# Two Helices on a Response Regulator: A Walk Through the Mutants

## The starting design and how it sits

The target was a two-component response regulator from Rhodospirillales, and the sequence shown may be one domain of it. Proteins of this family help bacteria turn signals into responses.

Target sequence: MRILLIEDDKNVVSFVLKGMREAGHNVIHAESAQAGRERAARESFDVIILDRMLPEKEDGLVLLSHLRAQKIETPVLILSGLGEPTNKVAGLRAGGDDYLAKPFAFSELLARVEGLARRGGITRSA

The binder was a minibinder of 65 residues, built mainly from two helices.

Starting design: SSEEEKLDRAARIWQEAGLKAQRAERELYRRYKENGVSEEEYEEWLLEVFRKIYEELKRRKRKVQ

In silico complex, binder last:
Amino acid sequence: MRILLIEDDKNVVSFVLKGMREAGHNVIHAESAQAGRERAARESFDVIILDRMLPEKEDGLVLLSHLRAQKIETPVLILSGLGEPTNKVAGLRAGGDDYLAKPFAFSELLARVEGLARRGGITRSA
Amino acid sequence: SSEEEKLDRAARIWQEAGLKAQRAERELYRRYKENGVSEEEYEEWLLEVFRKIYEELKRRKRKVQ
């Protein structure tokens, strides 16, 4: 499947890219909210992995609100950090479909991403 | 290479912390399911455990850098 990863932490990016590619998924990486927004507006993705904790000028929840306002309904998995309050309700209120607190094991990320893709990827003819 | 080795070590440390967090989440969920505590109490306790694991993760990453 095609996955958009919006994350600026190189260690998280390397961890996610390596694991998802080994699982047979195509991952497009965006280092900023703006790059992620541009990619999501121009391309179709099965799932978006969106870090809530982007640099101070880029709030992941604000990006999510913009995507939804543009009628982009791609399933979104919110990543959160332990240095900030994690609130599943806040993520869902901003249009998120699921959340995963940091740190996470790769199997947790994969299971949630594949679960979200099944909801968004169900064929209509079947 | 030294840079590739550092990234590999960081990934293992992250994975170990993630597995620790996963096991804690499963155990806390089982206990709260059995004891009838509110979902809010379960989530607050889970965040506290994750904070502790994350602080250990940060210490370990500094040591290998």
């Amino acid at each position: 499947m095609r996955i958009l990863l919006i994350e600026d932490d190189k260690n998280v990016v390397s961890f996610v890219l390596k694991g998802m590619r080994e699982a047979g998924h195509n991952v497009i990486h965006a280092e900023s909210a703006q790059a992620g927004r541009e990619r999501a507006a121009r391309e179709s993705f099965d799932v978006i992995i969106l870090d809530r904790m982007l640099p101070e000028k880029e709030d992941g929840l604000v990006l999510l609100s913009h995507l939804r306002a543009q009628k982009i309904e791609t399933p979104v998995l919110i990543l959160s950090g332990l240095g900030e309050p994690t609130n599943k309700v806040a993520g869902l209120r901003a249009g998120g479909d699921d959340y995963l607190a940091k740190p996470f094991a790769f199997s947790e990320l994969l299971a949630r991403v594949e679960g979200l893709a099944r909801r968004g990827g169900i064929t209509r003819s079947a | 290479s030294s840079e590739e080795e550092k990234l590999d070590r960081a990934a293992r440390i992250w994975q170990e912390a993630g597995l620790k967090a996963q096991r804690a989440e499963r155990e806390l969920y089982r206990r709260y399911k059995e004891n009838g505590v509110s979902e809010e109490e379960y989530e607050e306790w889970l965040l506290e455990v994750f904070r502790k694991i994350y602080e250990e993760l940060k210490r370990r990453k500094r040591k290998v850098q």

Everything said here about structure or binding was computed; none of it was measured.

The binder sat against a target helix running from Lys10 to Lys18, and against loops around Leu82 and from Lys102 to Ala105. Helix 1 carried most of the interface. At its center, binder Trp14 lay against target Val12, Phe15, Lys102, Pro103 and Phe104, and its side chain hydrogen-bonded to the backbone of Phe104. Nearby, binder Gln15 reached the backbone of target Phe106, and binder Asp8 formed a salt bridge with target Lys18. Binder Glu25 sat close to target Glu108, a pairing of like charges.

Helix 2 added a greasier edge: binder Phe50 rested on target Ala101, and binder Tyr54 on target Leu82 and Pro103. Binder Lys61 lay against target Asn11.

This design was the first current lead. Each mutant was judged against whichever design held that place at the time.

## L47F and L57A

This mutant joined two helix 2 mutations, L47F and L57A. Together they were predicted to destabilize the complex strongly, so the lead stood. Binder Leu47 had made no steady contact, and Leu57 had only grazed target Pro103. In the mutant, the modelled binder no longer settled in a reliable position. One mutation added bulk and the other removed it, and either could have been responsible.

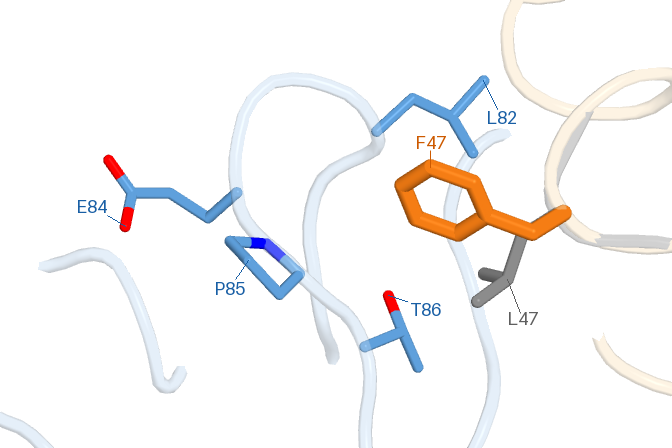
L47F laid onto the starting design's pose, with target Leu82, Glu84, Pro85 and Thr86; the old side chain is gray, the new one orange and the target residues blue. Dashes in these pictures mark polar contacts in a single prediction; the discussion ignores those that don't recur across predictions.

## A11F and K61T

Next came A11F on helix 1 with K61T on helix 2. The predicted effect was strongly negative, and neither mutation was kept. Binder Ala11 had been a small residue against target Phe15, while Lys61 had lain along target Asn11. Neither contact could be traced with confidence afterward. A large ring may have been too much for the tight space at position 11, though the pair left that unproven.

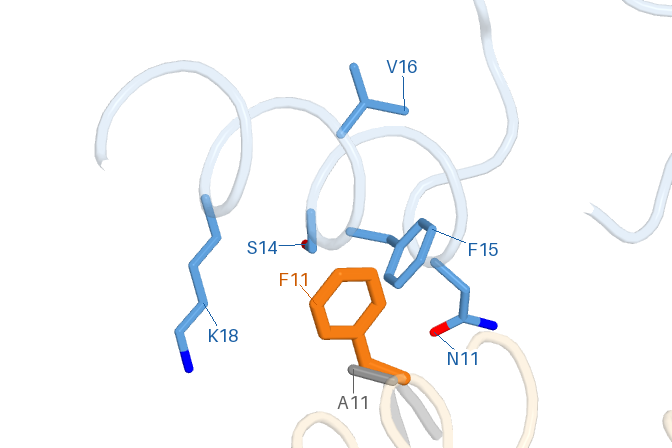
A11F laid onto the starting design's pose, with target Asn11, Ser14, Phe15, Val16 and Lys18.

## G18F and F50W

Here G18F put a ring where helix 1 had no side chain, and F50W enlarged a ring on helix 2. The pair was predicted to diminish binding severely, leaving the current lead in place. Binder Gly18 had brushed target Pro103, Phe104, Ala105 and Glu108; binder Phe50 had rested on target Ala101. The mutant gave no dependable placement. Added size is a plausible cause, but the two sites could not be separated.

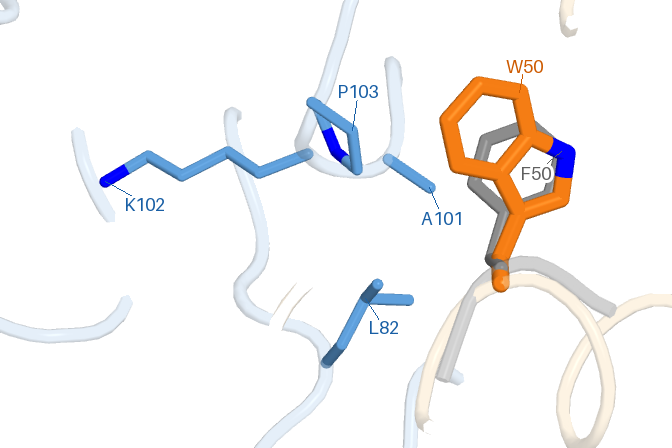
F50W laid onto the starting design's pose, with target Leu82, Ala101, Lys102 and Pro103.

## Q15N and E43M

This mutant shortened a helix 1 side chain with Q15N and replaced a charge on helix 2 with E43M. It was predicted to destabilize the complex by a wide margin, and the lead did not change. Binder Gln15 had packed against target Phe15 and Ala105 and hydrogen-bonded to the backbone of Phe106. Binder Glu43 had held no steady contact. With the modelled placement now uncertain, the contacts could not say which mutation mattered.

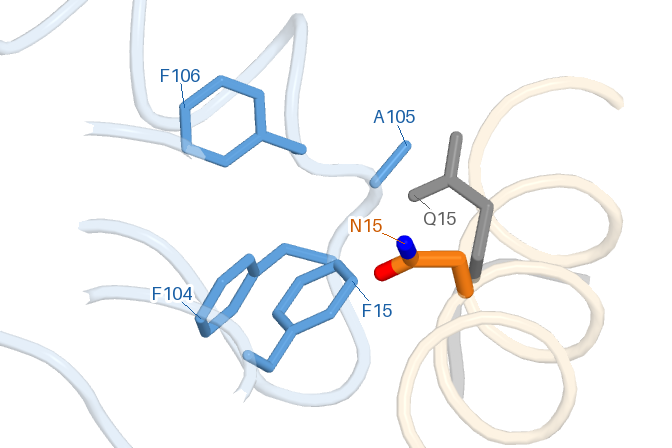
Q15N laid onto the starting design's pose, with target Phe15, Phe104, Ala105 and Phe106.

## L7Q and W14Y

Two helix 1 mutations came together: L7Q, near the start of the binder, and W14Y, at the center of the interface. The predicted effect was plainly positive, and both were carried forward.

Binder Tyr14 still packed against target Val12, Phe15, Pro103 and Phe104, but it gave up the contact with Lys102 and the hydrogen bond to the backbone of Phe104. Binder Gln7 only grazed target Ser14. The contacts therefore did not explain the gain. They showed only that a smaller aromatic residue could still cover most of the same surface.

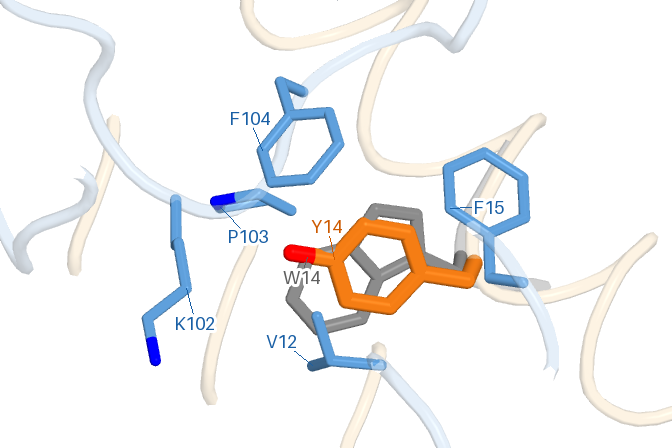
W14Y, with target Val12, Phe15, Lys102, Pro103 and Phe104.

## A11N

A single mutation, A11N, returned to the helix 1 position beside target Phe15. It was predicted to boost binding clearly, and it joined the lead.

Binder Ala11 had just grazed Phe15. Asn11 packed against that ring, and its side chain also hydrogen-bonded to target Ser14 and to the backbone of Phe15. Binder Gln7 now packed on Ser14 as well. The likely reason was polarity: a compact amide could satisfy polar groups that alanine could not. With no second mutation present, the gain belonged to A11N.

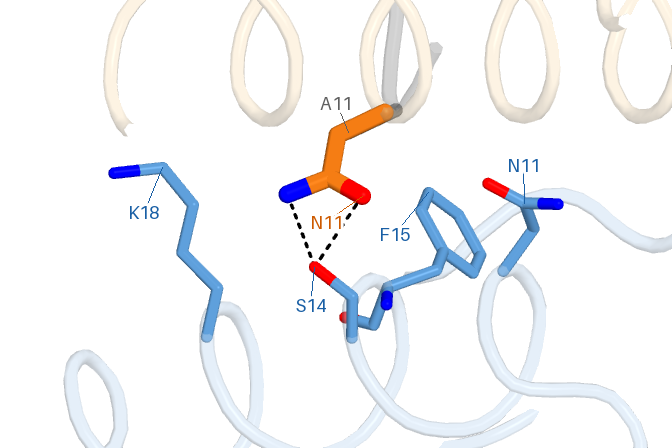
A11N, with target Asn11, Ser14, Phe15 and Lys18.

## E55M

On helix 2, E55M exchanged a charged residue for a flexible, nonpolar one. Predicted binding was essentially unchanged, so the mutation was not carried forward. Binder Glu55 had made no steady contact, whereas Met55 packed on target Leu82. That was a sensible greasy pairing, yet the added contact brought no predicted benefit.

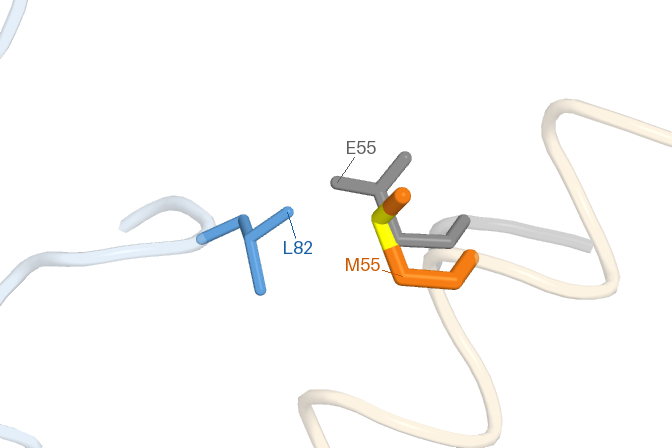
E55M, with target Leu82.

## L47I and Y54M

Two more helix 2 mutations followed, L47I and Y54M. The mutant was predicted to stabilize the complex relative to the current lead, and both mutations were kept.

In the lead, binder Leu47 had come to rest on target Leu82 and Gly83, and Ile47 did the same. Binder Met54 kept the packing on target Pro103 that Tyr54 had made. Nonpolar side chains suited these surfaces, but unchanged contacts could not account for the improvement or divide the credit.

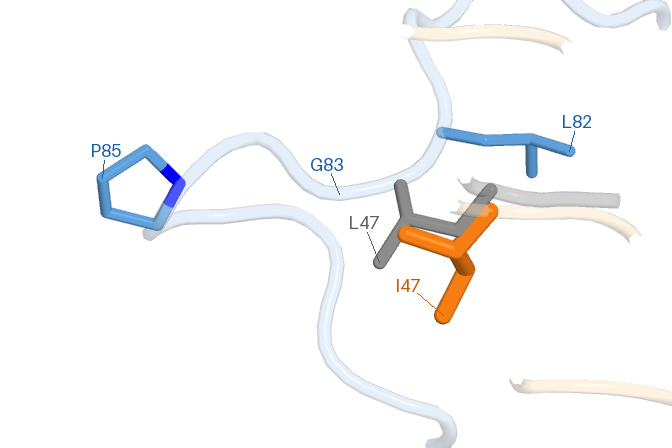
L47I, with target Leu82, Gly83 and Pro85.

## Y14Q and L57R

This mutant placed polar or charged side chains at two packing positions, with Y14Q on helix 1 and L57R on helix 2. The predicted effect was severely negative, and the lead held. Binder Tyr14 had packed on target Val12, Phe15, Pro103 and Phe104; Leu57 had lightly touched Pro103. No trustworthy arrangement remained in the model. Polar groups probably fit poorly against such a greasy surface, but the damage could not be assigned to one site.

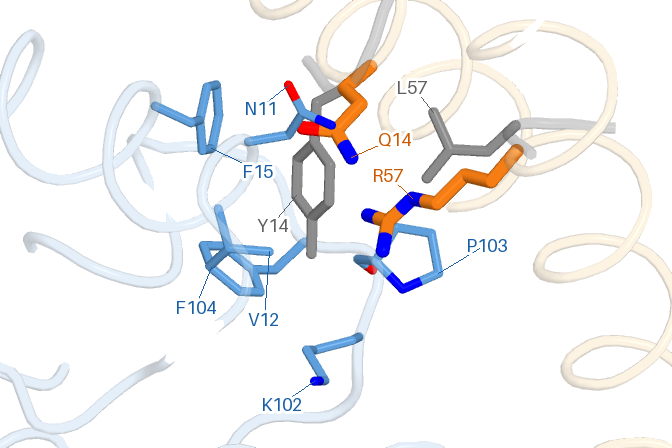
Y14Q and L57R laid onto the earlier design's pose, with target Asn11, Val12, Phe15, Lys102, Pro103 and Phe104.

## Y14V and I53V

Position 14 changed again, now through Y14V, alongside the small helix 2 trim I53V. Together they were predicted to diminish binding drastically, and neither was adopted. Valine is nonpolar but much smaller than tyrosine and has no ring, so lost coverage of the target's Phe15 and Pro103 region was a reasonable suspicion. Binder Ile53 had only skimmed Pro103. The modelled binder had no settled position, so this remained an inference.

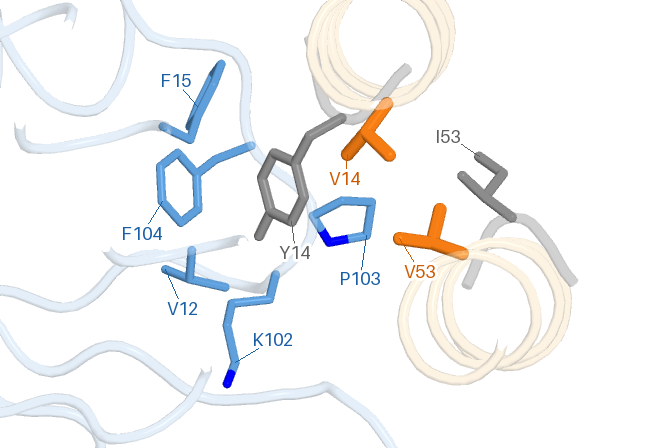
Y14V laid onto the earlier design's pose, with target Val12, Phe15, Lys102, Pro103 and Phe104.

## Y14M

Y14M tested the same position alone. It was predicted to destabilize the complex strongly, and Tyr14 stayed in the lead.

This time the contacts could be followed. Binder Met14 packed on target Asn11, Val12 and Phe15 but lost Pro103 and Phe104. Binder Ala21 gained packing on Pro103, and Gln7 gained a hydrogen bond to target Asn11, while binder Asn11 lost its hydrogen bond to the backbone of Phe15. Methionine is large and greasy but not aromatic, so the missing ring was a likely part of the problem.

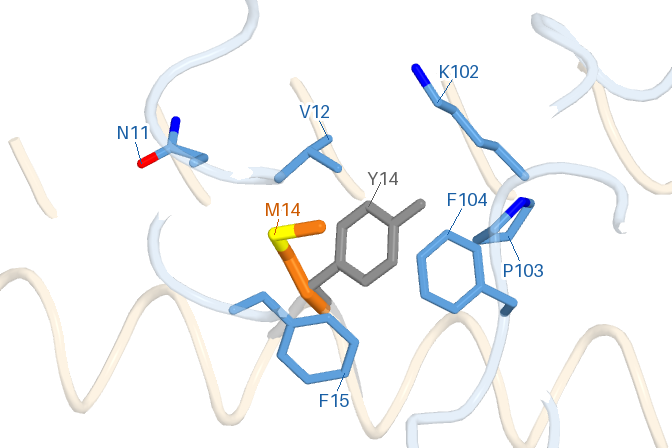
Y14M, with target Asn11, Val12, Phe15, Lys102, Pro103 and Phe104.

## Y14F and F50Y

This pair moved one hydroxyl group each way: Y14F removed one from helix 1, and F50Y added one to helix 2. The mutant was predicted to bind less well, a plain loss rather than a collapse, and the lead was unchanged. Binder Phe14 retained Tyr14's packing partners. Binder Tyr50 kept Phe50's contacts with target Leu82, Ala101 and Lys102 and added Pro103. Contacts alone did not explain the loss; either hydroxyl change might have contributed.

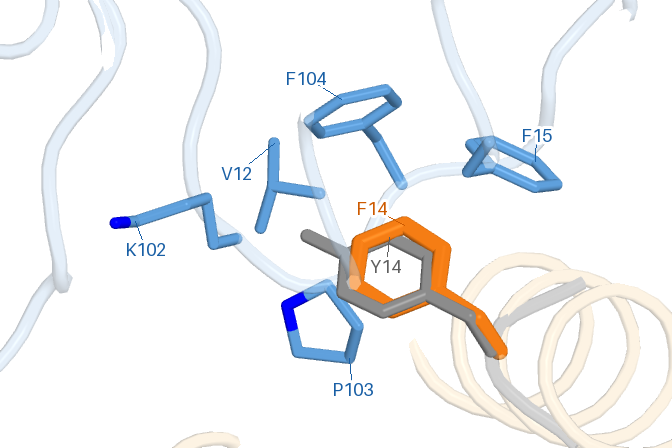
Y14F, with target Val12, Phe15, Lys102, Pro103 and Phe104.

## N11W and F50M

Here N11W put a large ring on helix 1, while F50M took one away from helix 2. The predicted effect was strongly negative, and both mutations were left behind.

The binder shifted on the target. Binder Trp11 packed on Phe15, Lys18 and Phe106 and kept a hydrogen bond to the backbone of Phe15, but the one to Ser14 was gone. Gln7 also lost its contacts with Ser14, and Met50 touched its surroundings only weakly. Tryptophan's size may have forced the shift, although F50M could have contributed.

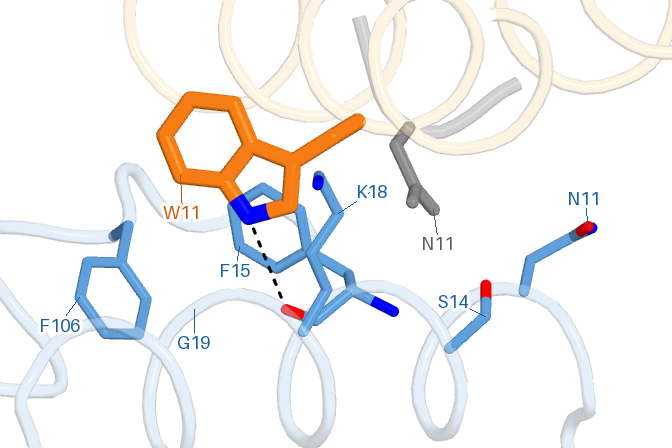
N11W, with target Asn11, Ser14, Phe15, Lys18, Gly19 and Phe106.

## A21F and E43F

A21F and E43F added a ring to each helix. The combination was predicted to diminish binding very strongly, so the current lead remained. Binder Ala21 had lightly touched target Pro103, and Glu43 had made no steady contact. The model no longer gave a reliable placement. Crowding at position 21 was possible, but the paired mutations kept the cause open.

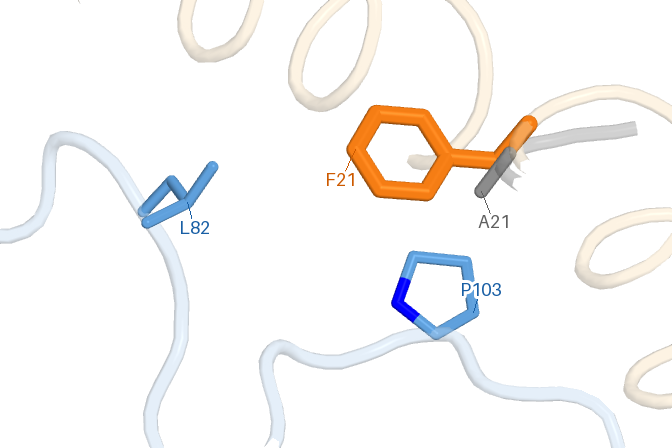
A21F laid onto the earlier design's pose, with target Leu82 and Pro103.

## Q15N and K61I

Q15N returned, this time in the improved background and beside K61I on helix 2. The pair was predicted to boost binding plainly, and both mutations entered the lead.

Binder Asn15 lost the packing on target Ala105 but kept Phe15 and the hydrogen bond to the backbone of Phe106. Binder Ile61 still lay against target Asn11, as Lys61 had. The shorter amide evidently preserved the main polar contact. Which mutation brought the gain was unclear, but Q15N was not harmful in every setting.

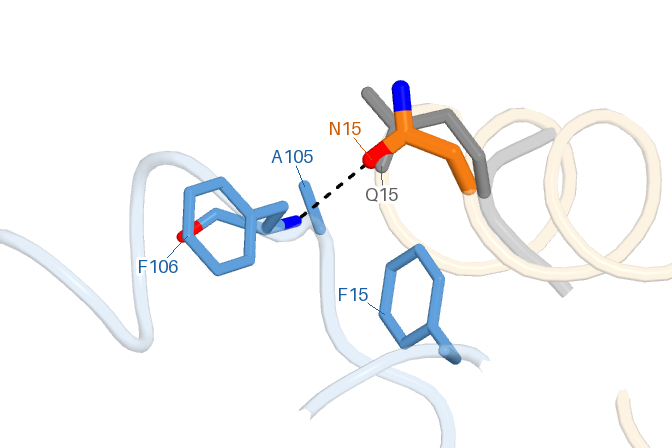
Q15N, with target Phe15, Ala105 and Phe106.

## Q22K

Q22K placed a positive charge on helix 1 near target Glu108. It produced no clear change in predicted binding, and Gln22 was retained. Both side chains packed on Glu108. Opposite charges should attract, yet no salt bridge appeared in the model, which may be why the swap made little difference.

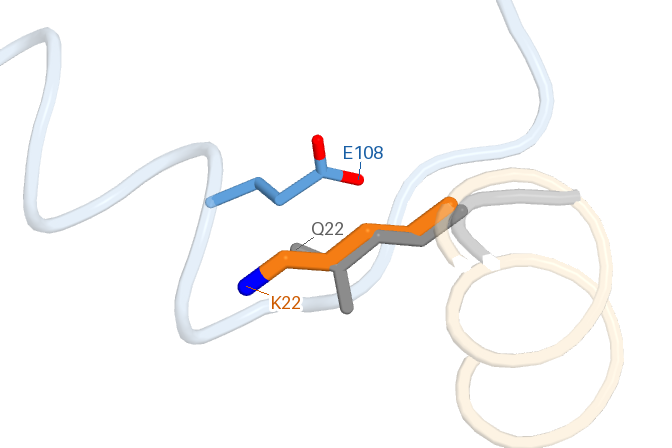
Q22K, with target Glu108.

## N11T and Y14V

This mutant altered two central helix 1 positions at once, through N11T and Y14V. It was predicted to destabilize the complex severely, and the lead kept both original residues.

The binder shifted again. Binder Thr11 packed on target Phe15 and Lys18 without Asn11's hydrogen bonds, and Val14 retained only Phe15 among Tyr14's partners. Binder Phe50 also lost its packing on Ala101. Lost polar contacts and lost aromatic coverage both fit the result, but their shares could not be separated.

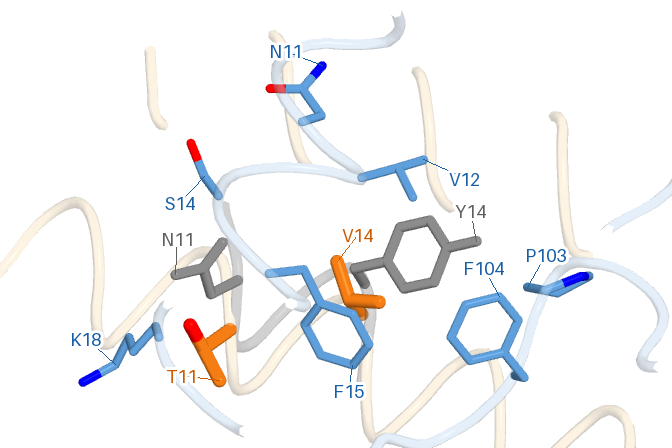
Y14V and N11T, with target Asn11, Val12, Ser14, Phe15, Lys18, Pro103 and Phe104.

## L19Y

L19Y enlarged a helix 1 residue beside target Ala105. Its predicted effect was neutral, and the mutation was not adopted. Binder Tyr19 kept the packing on Ala105 and gained a hydrogen bond to target Ser107. That extra polar contact evidently added little overall.

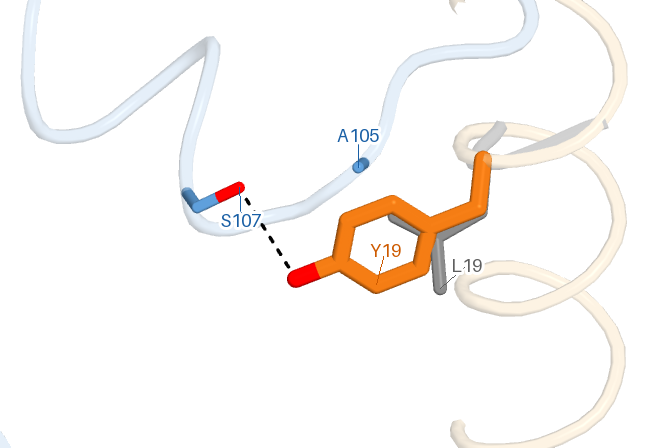
L19Y, with target Ala105 and Ser107.

## The best design

The best design was therefore the lead that had taken in Q15N and K61I. Relative to the start, it carried L7Q, A11N, W14Y, Q15N, L47I, Y54M and K61I, and its predicted improvement was large.

Final design: SSEEEKQDRANRIYNEAGLKAQRAERELYRRYKENGVSEEEYEEWLIEVFRKIMEELKRRIRKVQ

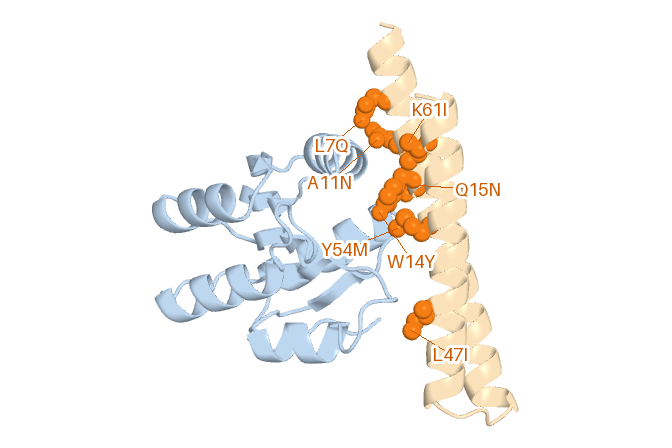
The whole final complex, with the target pale blue, the binder pale orange, and the side chains that differ from the start shown as orange spheres.

## What this target wants from a binder

The predictions favored a helix 1 that combined one central aromatic residue with compact polar side chains. At position 14, tyrosine served best, covering target Val12, Phe15, Pro103 and Phe104. Methionine alone was strongly unfavorable; glutamine and valine failed in pairs, and phenylalanine lost more modestly beside F50Y.

At position 11, asparagine had the clearest support, with hydrogen bonds to target Ser14 and the backbone of Phe15. Phenylalanine, tryptophan and threonine all appeared in losing pairs, so large rings there deserve caution. Asparagine at position 15 could hold the backbone of Phe106, but its result depended on the partner mutation or background. Asp8, never mutated, offered a sensible charge match to target Lys18.

Helix 2 called for nonpolar side chains: isoleucine at 47, phenylalanine at 50, methionine at 54, leucine at 57 and isoleucine at 61. Changes at 50 and 57 appeared only in losing pairs, so keeping Phe50 and Leu57 is the cautious choice rather than a proven need. Bulk at positions 18 and 21, and loss of Glu43, carried the same warning and the same doubt.

Positions 19, 22 and 55 tolerated the single mutations tried. Their lesson was that an added contact does not guarantee better predicted binding. What the predictions favored most was keeping the central aromatic packing and the compact polar contacts beside it together.